Student: The target is the major tail protein from Caudoviricetes.

Target sequence: MLVQSLVRPLTGRVYGSGGGGGSNTVSFNSYADRTMETDEVLWTHAVPQDCTIPMLAVGSTAYIEGGVGATITVTLNEVTIGTILFGSGSTEGVFNFTEDVSLVEDDVIKIIATTTVGGANLSISLLGAVL

Starting binder: RRVLSEKEYFDEGKNQYHYTLKEEWEDDDFYYTLDFSETKEIDKNGKIHTWGNDTIVPLRKPR

Tutor: All structures and outcomes here are computed predictions, untested by experiment.

Student: Consider H to Y at binder position 49. Does it raise, lower, or preserve predicted binding?

Tutor: Preserves it. Histidine grazes target D33 and R34, while tyrosine rests against R34. Binder N53 gains a contact, but Y19 and K40 lose contacts. The starting design remains the baseline.

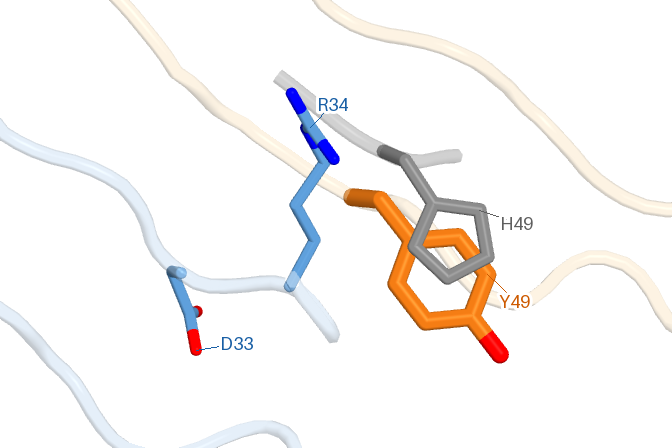
H to Y at position 49 near target D33 and R34, with the old side chain gray, the new orange and target residues blue. The close-ups each come from a single predicted structure, whose polar contacts are dashed; the discussion ignores those that don't recur across predictions.

Student: Is predicted binding gained or reduced with Y to N at position 17?

Tutor: Neither, so the baseline stands. This tyrosine in the binder's second strand only brushes target V7, and asparagine makes no lasting contact, suggesting there is little to lose.

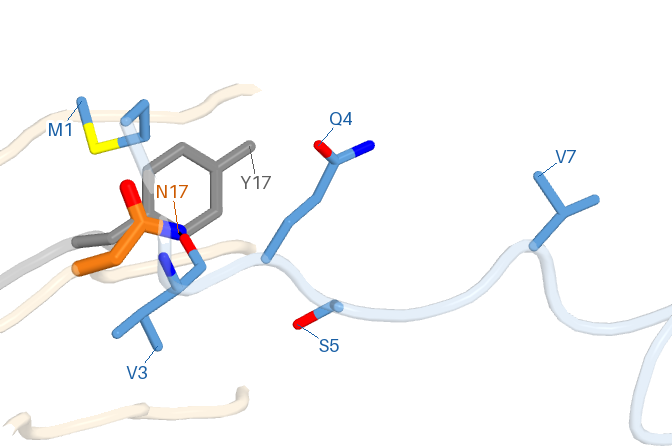
Y to N at position 17, with target Q4, S5 and V7.

Student: How does N to Q at position 53 stack up against the baseline?

Tutor: Far ahead in predicted binding, and it becomes the baseline. In the binder's fourth strand, both amides lie against target W43 and H45. Glutamine, one methylene longer, also hydrogen-bonds to the target's T44 backbone, which probably explains the gain.

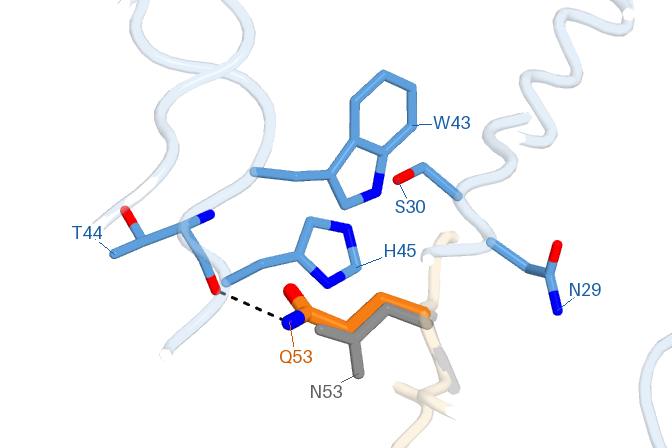
N to Q at position 53, with target W43, T44 and H45.

Student: Consider E to Y at position 38. What happens to predicted binding?

Tutor: It falls sharply. Glutamate, in the binder's third strand, touches target Y31 and hydrogen-bonds to it. Tyrosine finds no stable contact, and the binder moves. A carboxylate seems a much better partner for that hydroxyl than another bulky ring.

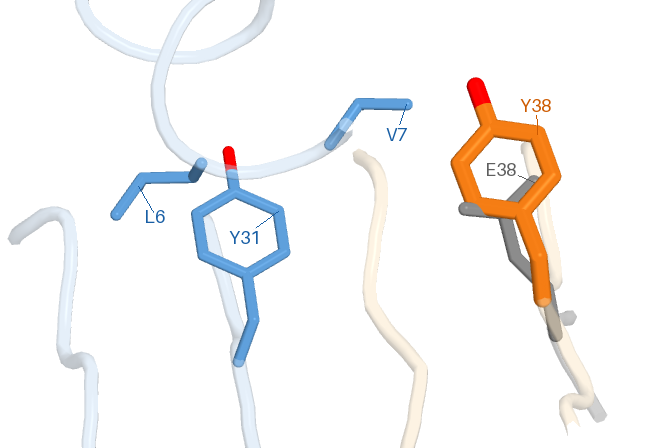
E to Y at position 38, with target L6, V7 and Y31.

Student: Is binding gained or reduced with Q to T at position 53?

Tutor: Greatly reduced, the predictions say. Threonine hydrogen-bonds to target H45 and the N29 backbone, but gives up glutamine's T44 bond and its fit against W43 and H45. Reach appears to matter more than polarity alone.

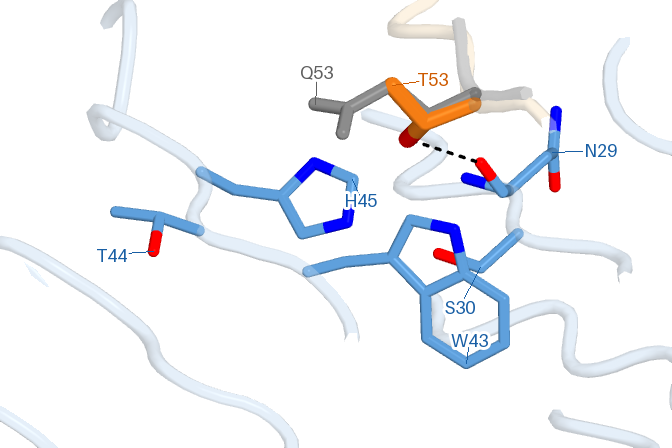
Q to T at position 53, with target N29, W43, T44 and H45.

Student: How does D to T at position 54 compare with the baseline?

Tutor: Far behind in predicted binding. Backbone pairing with target N29 survives, but aspartate's side-chain hydrogen bond and close fit to that residue disappear. The carboxylate likely suits the target's amide in a way threonine cannot match.

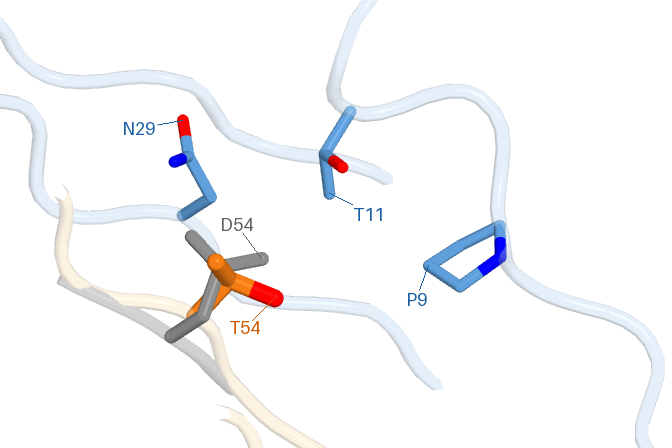
D to T at position 54, with target P9, T11 and N29.

Student: Consider T to H at position 50. Does predicted binding rise, fall, or hold?

Tutor: It falls. Both residues pair with the backbone of target D33. Histidine also leans on target Y31, while binder E38 loses its packing there, so the new ring may disturb a more useful contact.

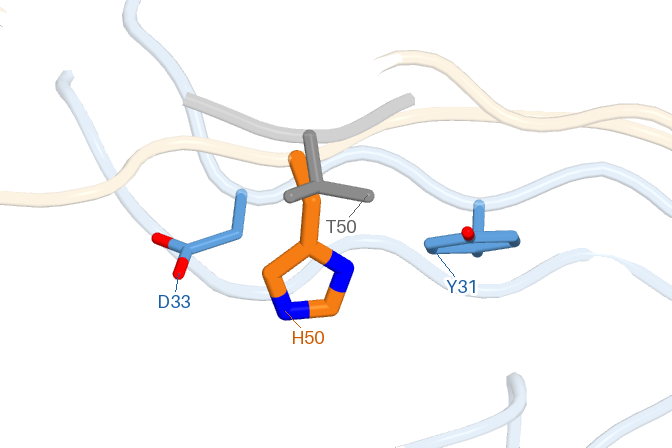
T to H at position 50, with target Y31 and D33.

Student: Is predicted binding gained or reduced with F to S at position 30?

Tutor: Reduced. Phenylalanine in the third strand covers the target loop at G22, S23 and N24, whereas serine just skims S23. The binder repositions and gains other contacts with S23, which apparently cannot replace the ring's broad surface.

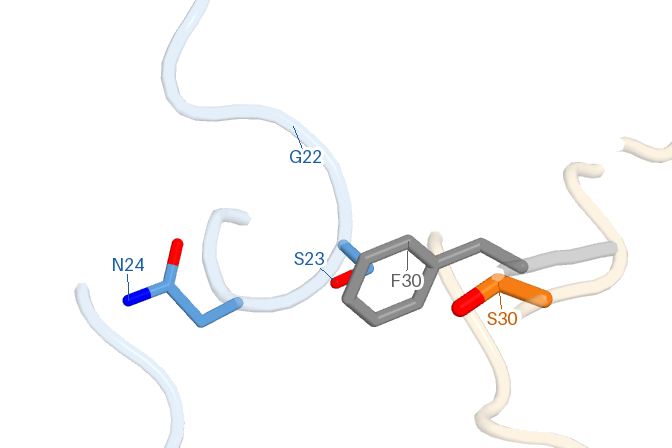
F to S at position 30, with target G22, S23 and N24.

Student: How does the design with Y to I at position 17 stack up?

Tutor: Roughly level in predicted binding, so the baseline stays. Its tyrosine has no persistent contact, and isoleucine only grazes target L6, although the binder settles differently.

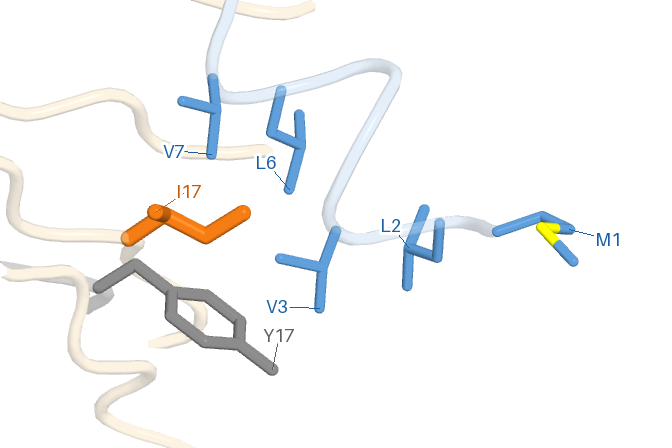
Y to I at position 17, with target V3, L6 and V7.

Student: Consider F to Y at position 36. Does it raise, lower, or preserve predicted binding?

Tutor: Preserves it, and phenylalanine stays. With the added hydroxyl, the ring leaves target Y31 and lightly meets P9. Binder T50 picks up contact with Y31, perhaps compensating.

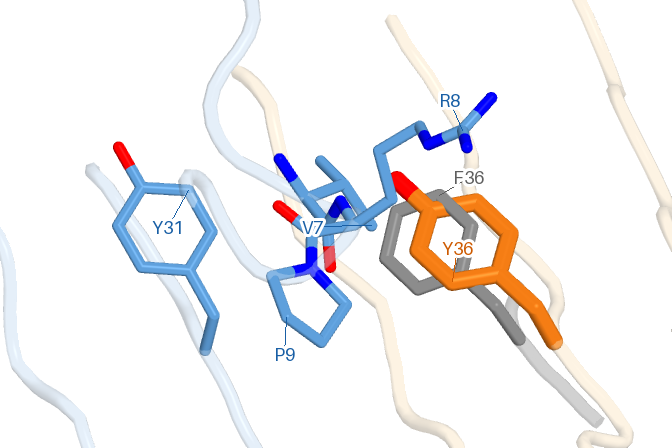
F to Y at position 36, with target P9 and Y31.

Student: Is predicted binding gained or reduced with G to I at position 52?

Tutor: Reduced. Isoleucine keeps glycine's backbone hydrogen bonds to target Y31 and W43 and adds a side chain against Y31. However, the binder shifts, and its E38 loses both bond and packing with Y31. Glycine probably leaves room for that interaction.

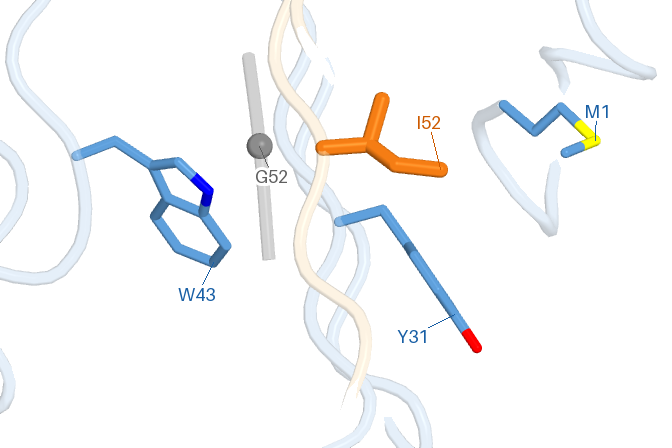
G to I at position 52, with target M1, Y31 and W43.

Student: How does V to T at position 57 fare against the baseline?

Tutor: About level in modelled binding, so valine is retained. Both sit against target P48 and Q49, suggesting that their shared branched shape is enough here.

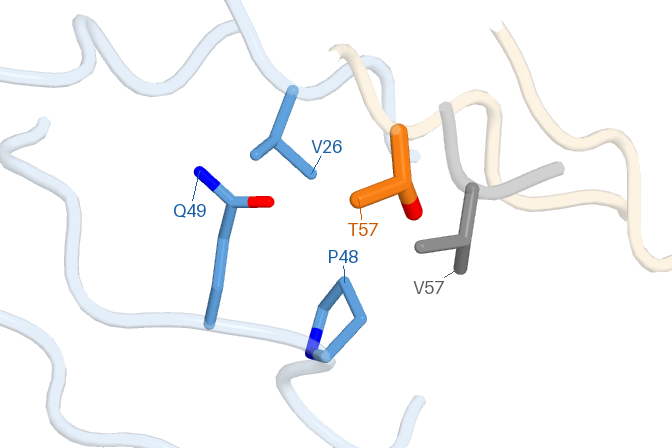
V to T at position 57, with target V26, P48 and Q49.

Student: Consider Y to W at position 17. What does it do to predicted binding?

Tutor: Preserves it. The larger ring reaches target L10, where tyrosine has no regular partner, and binder D27 bonds to the target's G22 backbone. The contacts don't explain why this brings no gain. The baseline is unchanged.

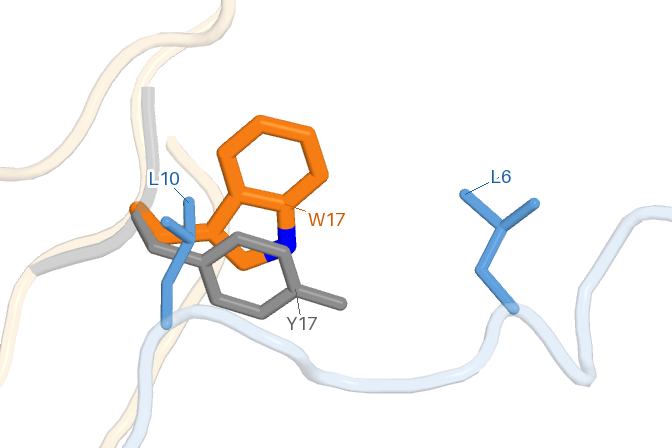
Y to W at position 17, with target L6 and L10 and the old binder overlaid on the new pose.

Student: On the present baseline, is predicted binding gained or reduced with H to Y at position 49?

Tutor: Neither, so histidine stays. It already rests against target R34 here, and tyrosine simply does the same.

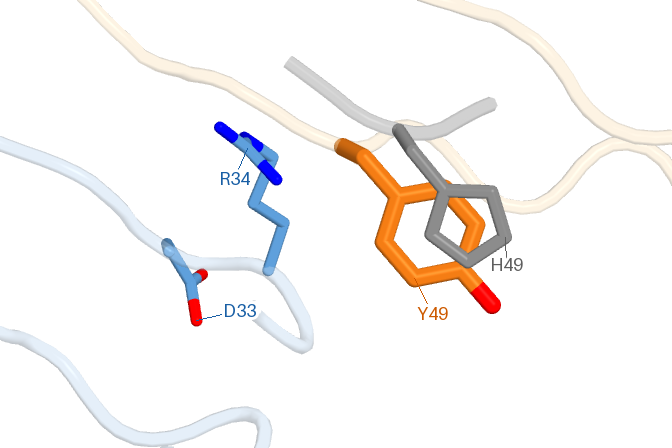
H to Y at position 49, with target D33 and R34.

Student: How does R to L at position 60 stack up?

Tutor: Roughly level in predicted binding, and it isn't kept. Arginine only brushes target N24, and leucine holds no contact, so the charge seems to contribute little.

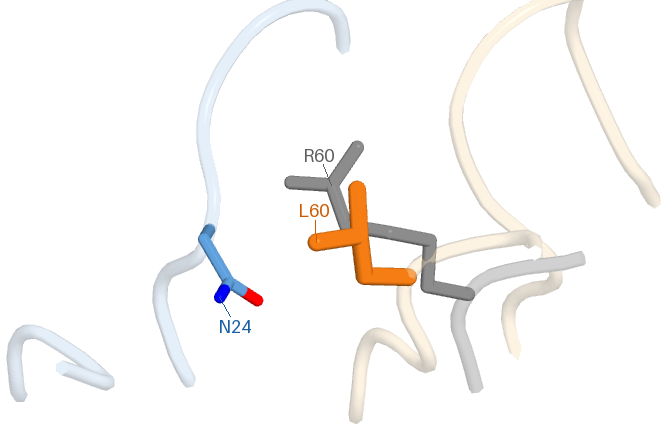
R to L at position 60, with target N24.

Student: Consider P to K at position 58. Does it raise, lower, or preserve predicted binding?

Tutor: Raises it, and this design becomes the baseline. Proline lies against target N24, T25 and V26 but has no backbone NH to donate. Lysine forms a backbone hydrogen bond with T25, so the benefit may come from longer strand pairing rather than charge.

The binder also resettles. Its V57 trades target Q49 for V26, its L59 meets N24, and its R60 bonds to the G22 backbone, while its F30 lets go of S23 and N24.

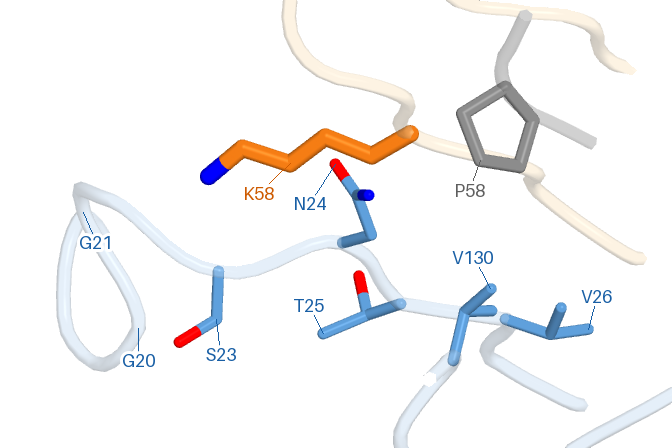
P to K at position 58, with target N24, T25 and V26.

Student: Is predicted binding gained or reduced with N to M at position 15?

Tutor: Neither, and asparagine remains. At this second-strand position, neither the amide nor the greasier methionine keeps hold of the target.

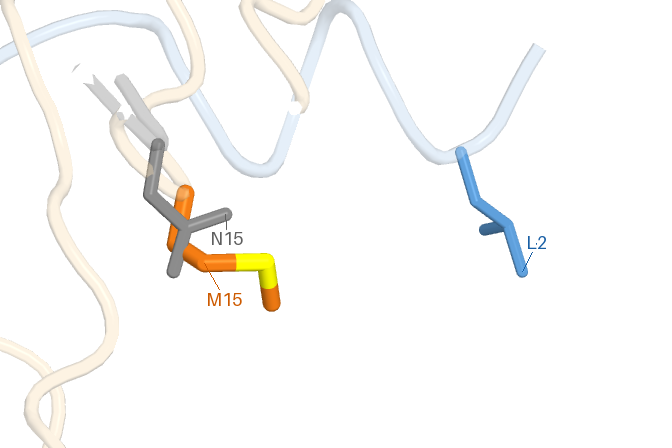
N to M at position 15, with target L2.

Student: Which design is best overall?

Tutor: The one carrying N to Q at position 53 and P to K at position 58. Its predicted binding is far better than the starting design's, and its interface is modelled with confidence.

Final binder: RRVLSEKEYFDEGKNQYHYTLKEEWEDDDFYYTLDFSETKEIDKNGKIHTWGQDTIVKLRKPR

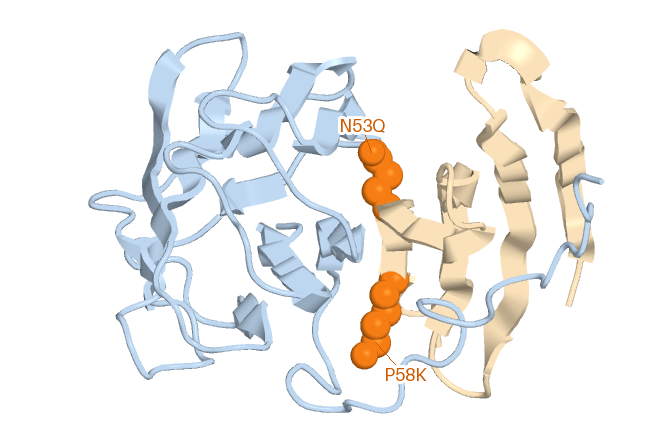
The final complex, with the target pale blue, the binder pale orange and the changed side chains at positions 53 and 58 as orange spheres.

Student: What does this target want from a binder?

Tutor: The predictions favor a strand that pairs along the target's own, with binder positions 50, 52, 54, 56 and 58 meeting the backbones of target D33, Y31, N29, S27 and T25. On that strand they prefer glycine at 52, glutamine at 53 to reach target T44, aspartate at 54 for target N29, and lysine over proline at 58, probably for its backbone NH.

Beside the strand, they favor glutamate at 38 for target Y31 and phenylalanine over serine at 30 against the target's G22 loop. Binder positions 15, 17, 36, 49, 57 and 60 tolerate the edits tried, without clear gain. The things to avoid appear to be threonine at 53 or 54, and added bulk at 38, 50 or 52 that disrupts the glutamate's contact with target Y31.